Our target is the PB1 domain of auxin response factor 5 from Arabidopsis thaliana. The site we are looking at spans strands, loops and a helix, and mixes acidic side chains with a few nonpolar ones.

Here is the target: RTYTKVQKTGSVGRSIDVTSFKDYEELKSAIECMFGLEGLLTHPQSSGWKLVYVDYESDVLLVGDDPWEEFVGCVRCIRILSPTE

And here is the starting design, a 71-residue minibinder: QSEAALARKKTERMVRHHLHFVQQQLAAEGELTPESIRARSIAAFEKRDPNPSEETRRIFEGQLRDVLAAQ

Every structure here is computed, and every statement about binding is inferred from those structures, with nothing measured.

The binder meets the site through its first helix, with help from its second. Mutations are always in the binder, and the residues they touch belong to the target. Each mutant is made from, and compared with, the best design so far, which I call the working design.

We begin with H20F. On the binder's first helix, His20 rests against the target's Tyr56 and Cys74 and hydrogen-bonds to the backbone of Gly73. Of the two, working design and mutant, the better predicted binder is the working design. The mutant has no reliable pose to inspect. Phenylalanine cannot make that hydrogen bond, which may matter in this particular sequence.

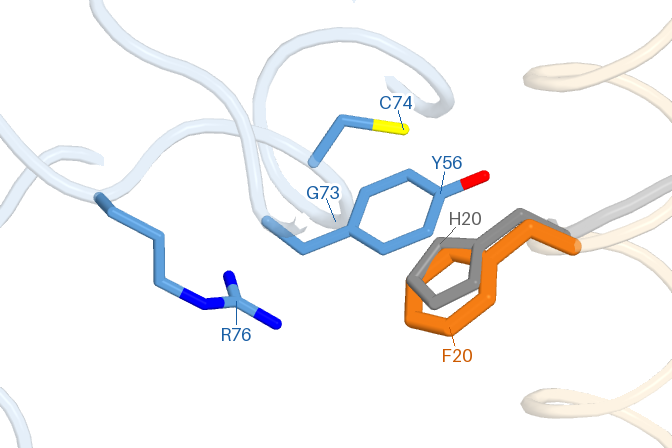
H20F, with the old side chain gray, the new one orange, and target residues Tyr56, Gly73, Cys74 and Arg76 blue. Each close-up shows one of several predicted models, with close polar atoms joined by dashes; the description keeps to bonds found in a majority of the models.

Now take H17R. One turn away, His17 hydrogen-bonds to the target's Asp55 and Asp66 and touches Cys74. This mutant's predicted binding is far weaker than the working design's. No dependable pose emerges, but arginine, despite its suitable charge, may be too long to fit between those aspartates.

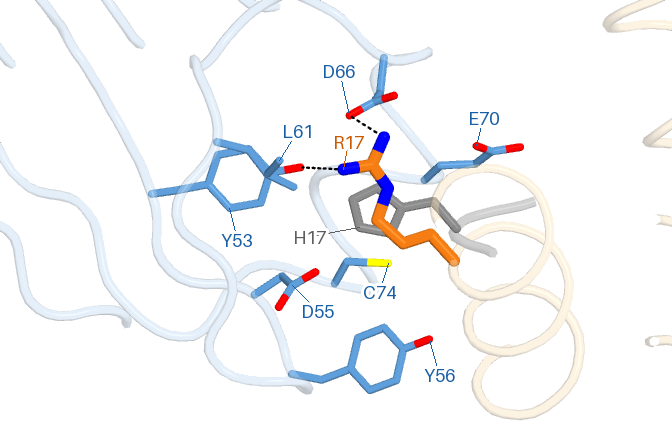
H17R among target residues Asp55, Asp66 and Cys74.

Next come R13Q, H18M and R58Q together. Arg13 lies against the target's Leu61 and forms a salt bridge with Asp65, His18 grazes Glu70, and Arg58, on the binder's third helix, makes no lasting contact. The mutant is predicted to associate more readily, and becomes the working design. Gln13 keeps the Leu61 contact, the binder's Lys10 takes over Asp65, and His17 now reaches Leu61 too. Met18 and Gln58 remain peripheral. The rearrangement may help, but we cannot credit any single mutation.

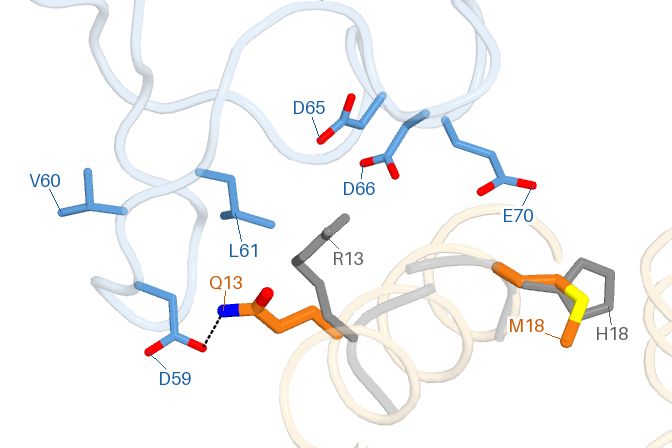
R13Q and H18M, with target residues Leu61, Asp65 and Glu70.

Consider H17I, M18D and F21H. His17 currently hydrogen-bonds to the target's Tyr53, Asp55 and Asp66, Met18 skims Glu70, and Phe21 leans on Glu69 and Glu70. The computed verdict is a severely impaired binder, with no trustworthy pose. Isoleucine cannot replace those hydrogen bonds, and aspartate brings negative charge toward an acidic surface. Either could contribute.

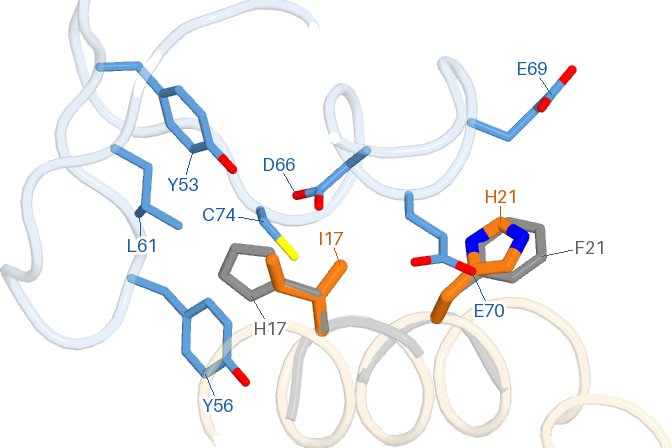
H17I and F21H overlaid on the earlier pose, near target residues Tyr53, Asp66, Glu69 and Glu70.

What about Q13L with H20L? Gln13 touches the target's Leu61, while His20 contacts Tyr56, Gly73 and Cys74. As far as predicted binding goes, the pair is strongly detrimental. Both side chains lose their polar groups, but without a credible pose I have no contacts to explain the result.

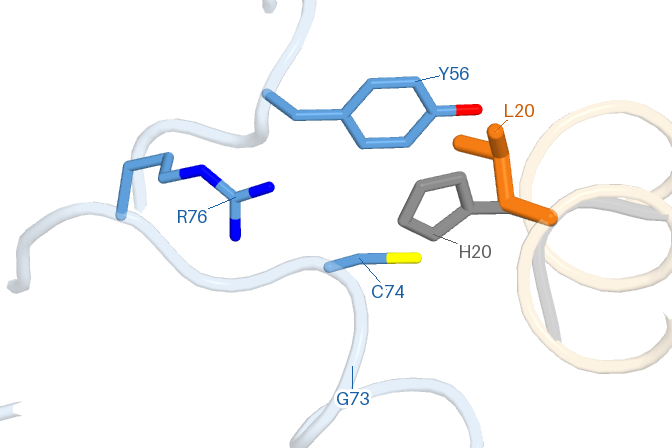
H20L overlaid on the earlier pose, beside target residues Tyr56, Gly73 and Cys74.

Another mutant pairs H20R with Q24M. The binder's His20 and Gln24 both hydrogen-bond to the backbone of the target's Gly73. Between this mutant and the working design, the prediction favors the working design by far. The binder lies differently, with Arg20 at the target's Leu62 and Asp65, and Met24 against the target's Pro44, Lys50 and Leu62. Losing both bonds to Gly73 may free the helix to move.

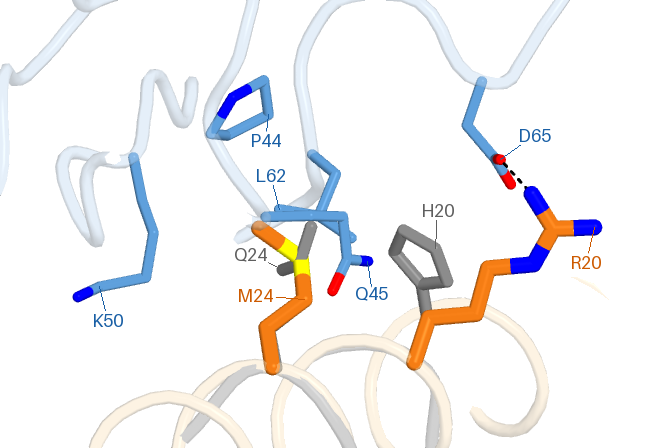
H20R and Q24M, with the old binder overlaid on the new pose, near target residues Pro44, Lys50, Leu62 and Asp65.

Then we have R16M and Q24N. Arg16 forms salt bridges with the target's Asp55 and Asp59 and also contacts Tyr56 and Glu57, while Gln24 holds Gly73. Modelled binding is much weaker than the working design's, and the pose is uncertain. Methionine removes a complementary charge and asparagine shortens the amide's reach, so both are plausible causes.

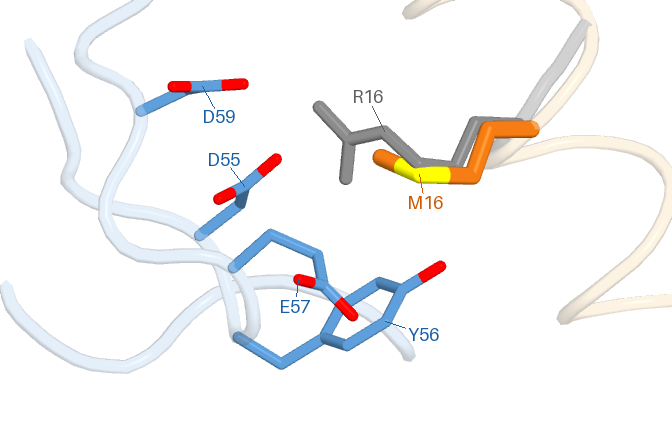
R16M beside target residues Asp55, Tyr56, Glu57 and Asp59.

Let's turn to M14F, F21I and R48Y. Met14 brushes the target's Glu70, and Phe21 covers Glu69 and Glu70. From the binder's second helix, Arg48 rests on Pro67 and pairs with Glu70. This mutant is expected to associate far less readily. It cannot be placed with confidence, though giving up both a flat ring and a salt bridge around Glu70 could be costly.

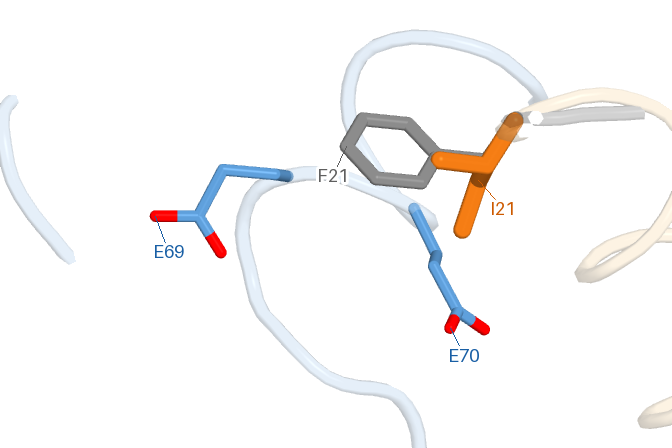
F21I overlaid on the earlier pose, with target residues Glu69 and Glu70.

Now R16K with A44Y. Arg16 pairs with the target's Asp55 and Asp59, while Ala44, on the binder's second helix, has no regular partner. The computed verdict is an improved binder, and both mutations carry forward. Lys16 forms salt bridges with Asp55, Glu57 and Asp59 and lies against Tyr56. Tyr44 rests on Glu70 and hydrogen-bonds to it, although His20 loses touch with Cys74. Lysine seems to fit the acidic cluster, and tyrosine spans a gap that alanine cannot. Either or both may be responsible.

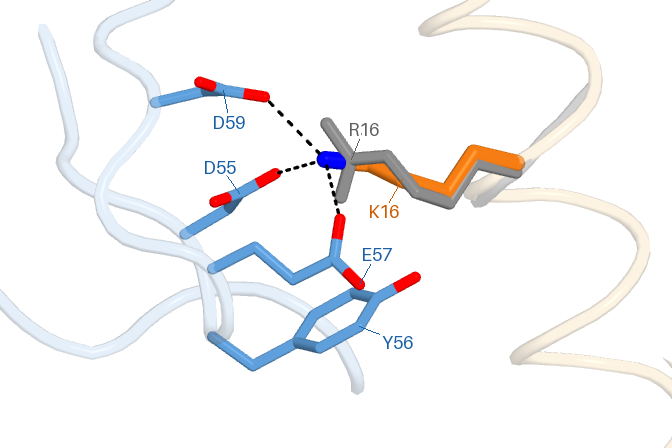
R16K with target residues Asp55, Tyr56, Glu57 and Asp59.

Next are H17T and Q24S. His17 hydrogen-bonds to the target's Tyr53, Asp55 and Asp66, and Gln24 to Gly73. For predicted binding, this combination is detrimental. Thr17 touches Asp66, Glu70 and Cys74 without those hydrogen bonds, and Ser24 makes no persistent contact. His20 regains Cys74, but Lys16 no longer nestles against Tyr56 and Glu57. These smaller polar residues probably lack the necessary reach.

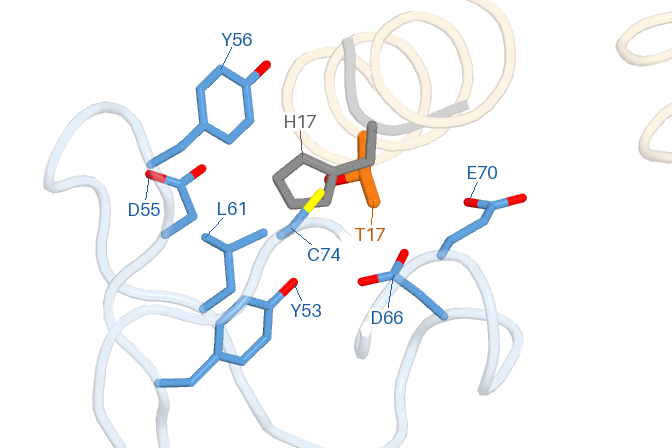
H17T among target residues Asp55, Asp66, Glu70 and Cys74.

Suppose we combine H17R, H20V and R48W. His17 bridges the target's Asp55 and Asp66, His20 contacts Tyr56 and Gly73, and Arg48 meets Pro67 and Glu70. Of the two designs, the working design is the much better predicted binder. The mutant has no convincing pose, perhaps because polar contacts are disturbed across the site at once.

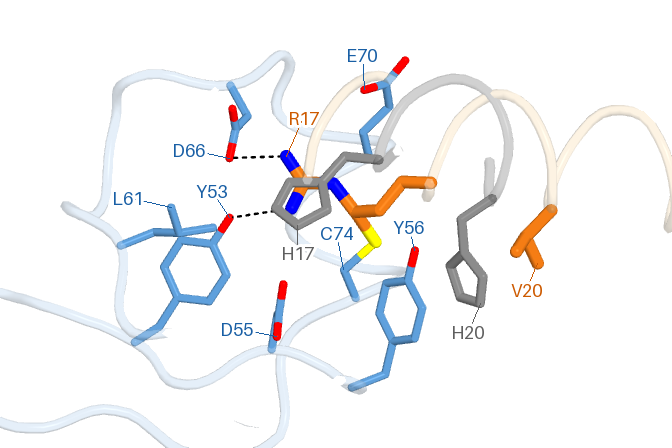
H17R and H20V, with target residues Asp55, Tyr56, Asp66 and Cys74.

Here is Q13R with Y44L. Gln13 sits against the target's Leu61, and Tyr44 hydrogen-bonds to Glu70. Computed binding comes out far weaker than the working design's. Arg13 still touches Leu61, but Leu44 hardly reaches Glu70. Losing the tyrosine's ring and hydroxyl is a likely cost, though the arginine may share the blame.

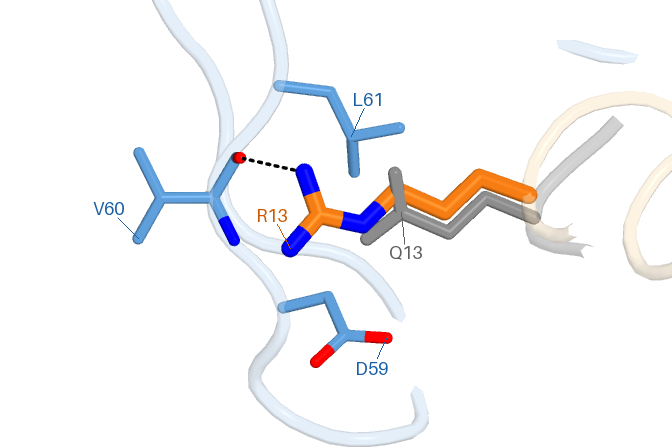
Q13R beside target residues Asp59, Val60 and Leu61.

We move to H17G and F21K. His17 is lodged between the target's Asp55 and Asp66, and Phe21 lies over Glu69 and Glu70. The mutant is predicted to associate much less readily. The pose changes, leaving Gly17 with only glancing contacts, while Lys21 pairs with Asp66 and touches Glu70 and Cys74. That salt bridge apparently cannot make up for two lost rings, and glycine may also loosen the helix.

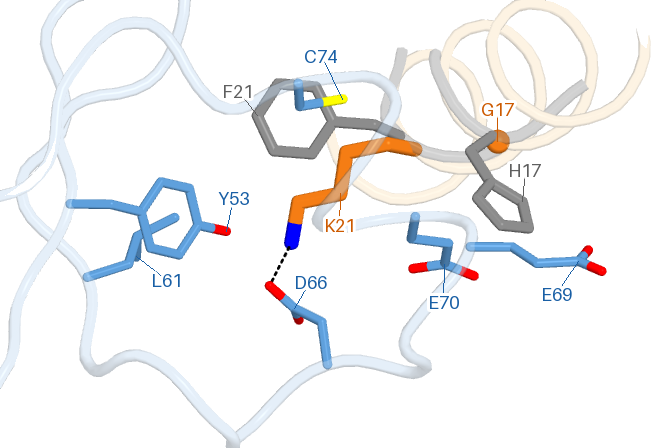
H17G and F21K, with the old binder overlaid on the new pose, near target residues Asp66, Glu70 and Cys74.

Now consider H20F with D49A. His20 touches the target's Tyr56 and hydrogen-bonds to Gly73, while Asp49, in a binder loop, has no consistent partner. The predicted verdict is an improved binder, so we keep both. Phe20 stays against Tyr56 without the hydrogen bond, and Ala49 remains out of contact. Remember that H20F alone was unfavorable in the starting design. The intervening mutations may accommodate it, or removing a negative charge may help against this acidic site. The contacts do not settle it.

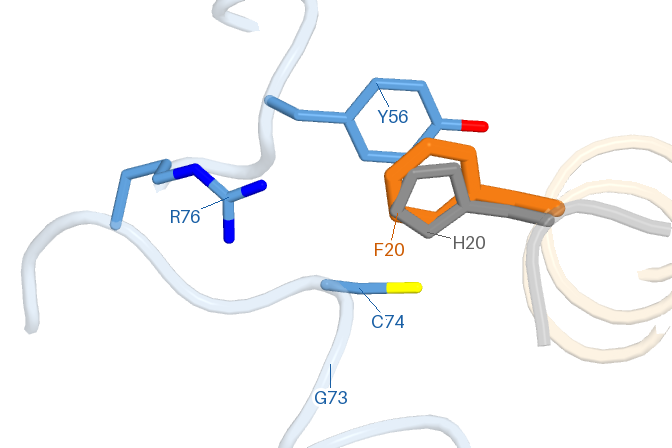
H20F beside target residues Tyr56, Gly73, Cys74 and Arg76.

What does Q13R do alone? Gln13 is still resting on the target's Leu61. As far as modelled binding goes, the mutation is detrimental. Arg13 keeps Leu61 and gains a salt bridge to Asp59, but the binder's Lys16 loses its bridge to Asp55 and its contacts with Tyr56, including a backbone hydrogen bond. The bulky arginine may gain its partner at its neighbor's expense.

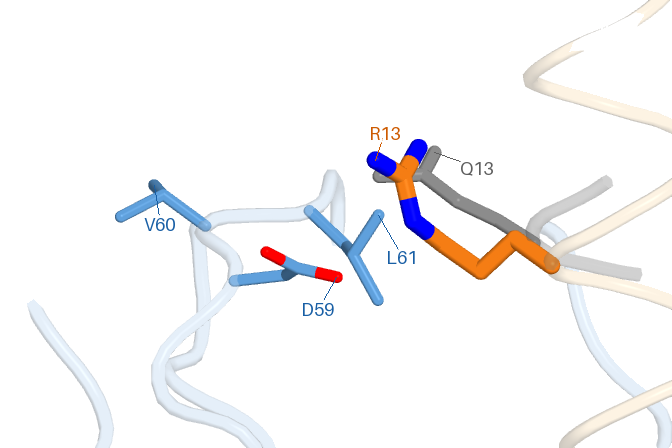
Q13R with target residues Asp59, Val60 and Leu61.

Take F21V and Q24Y. Phe21 spans the target's Glu69 and Glu70, and Gln24 bonds to the Gly73 backbone. Of mutant and working design, the latter is predicted to bind far better. Val21 reaches only Glu70, Tyr24 finds no stable partner, and His17 loses its hydrogen bond to Asp66. A poorer fit along the target's helix may unsettle the middle of the interface.

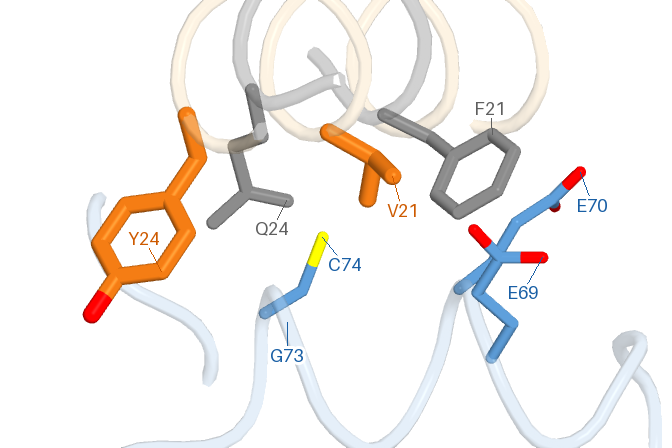
F21V and Q24Y, with target residues Glu69, Glu70, Gly73 and Cys74.

Next we have K10H, H17V and Y44H. Lys10 by now only grazes the target's Asp65, His17 hydrogen-bonds to Asp55 and Asp66, and Tyr44 to Glu70. Expected binding is much weaker than the working design's. His10 rests on Asp65, Val17 on Asp66, Glu70 and Cys74, and His44 scarcely meets Glu70. Phe20 gains Cys74, while Lys16 loses its backbone bond to Tyr56. Simple contact seems a poor substitute for hydrogen bonds to these carboxylates.

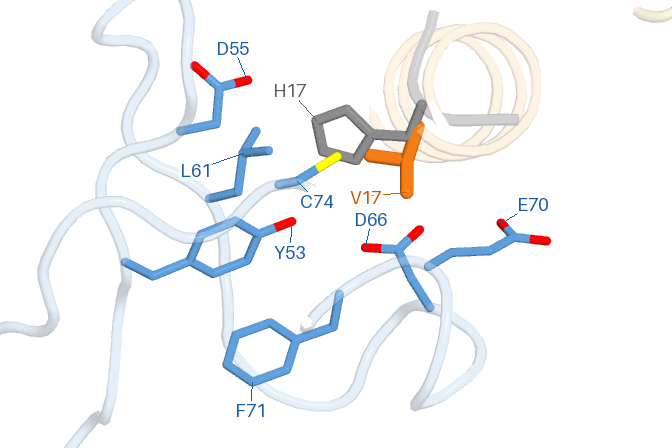
H17V among target residues Asp55, Asp66, Glu70 and Cys74.

Then there is Q13Y with H17F. Both original residues touch the target's Leu61, and His17 also bonds to Asp55 and Asp66. This mutant is computed to associate far less readily, and its placement is unresolved. Phenylalanine offers a ring without histidine's hydrogen-bonding nitrogens, and two larger aromatics a turn apart might crowd the site.

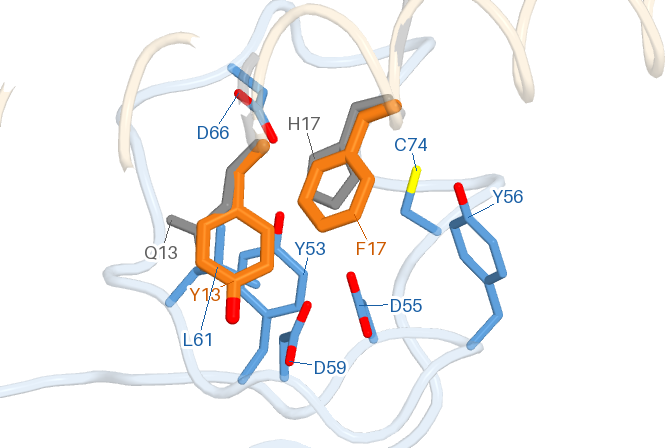
Q13Y and H17F overlaid on the earlier pose, near target residues Asp55, Leu61 and Asp66.

Now try Q13K, again replacing the glutamine that lies on the target's Leu61. The computed verdict is an improved binder, and the mutation stays. Lys13 retains Leu61 and forms salt bridges with Asp55, Glu57 and Asp59. Lys16 gives up Asp55, Asp59 and its packing against Tyr56, but keeps Glu57 and the backbone bond to Tyr56. Since arginine carries the same charge and fared worse, lysine's slimmer, flexible tip probably fits this cluster better.

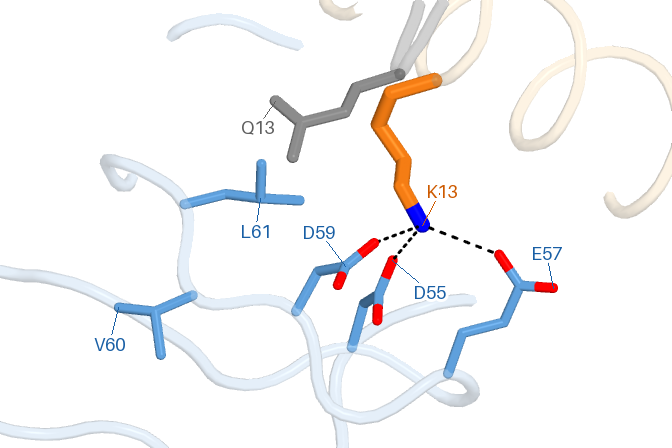
Q13K with target residues Asp55, Glu57, Asp59 and Leu61.

That mutant is our best design overall, with a confidently modelled interface and far better predicted binding than the start. It carries R13K, R16K, H18M, H20F, A44Y, D49A and R58Q.

Here is its sequence: QSEAALARKKTEKMVKHMLFFVQQQLAAEGELTPESIRARSIAYFEKRAPNPSEETRQIFEGQLRDVLAAQ

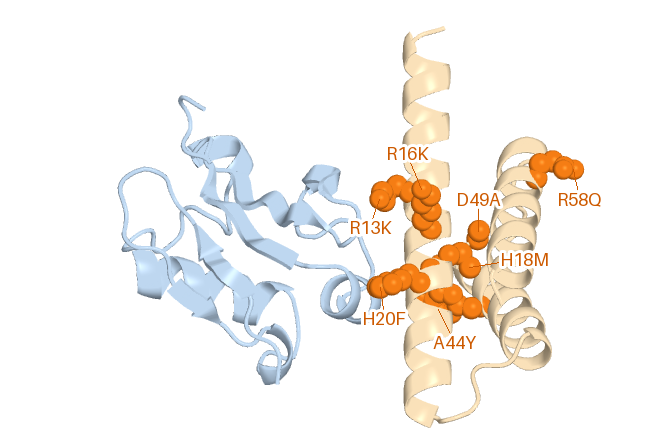
The whole final complex, with the target pale blue, the binder pale orange, and side chains that differ from the start as orange spheres.

So what does this target want? The predictions favor lysines at binder positions 13 and 16, sharing the target's Asp55, Glu57 and Asp59. They favor histidine at 17, hydrogen-bonding to Asp55 and Asp66. Every mutant that replaces it fares worse, although only arginine is tested alone. Further along, they favor a ring at 20 against Tyr56, with phenylalanine's merit depending on context, phenylalanine at 21 over Glu69 and Glu70, and glutamine at 24 reaching the Gly73 backbone. From the binder's second helix, Tyr44 and Arg48 offer the target's Glu70 a hydrogen bond and a positive charge.

The predictions disfavor arginine at 13 or 17, so positive charge has to come in a shape that fits. They also disfavor combinations that shorten hydrogen-bonding side chains or strip away the rings at 20, 21 and 44, though those mutations come in groups and their individual costs remain uncertain.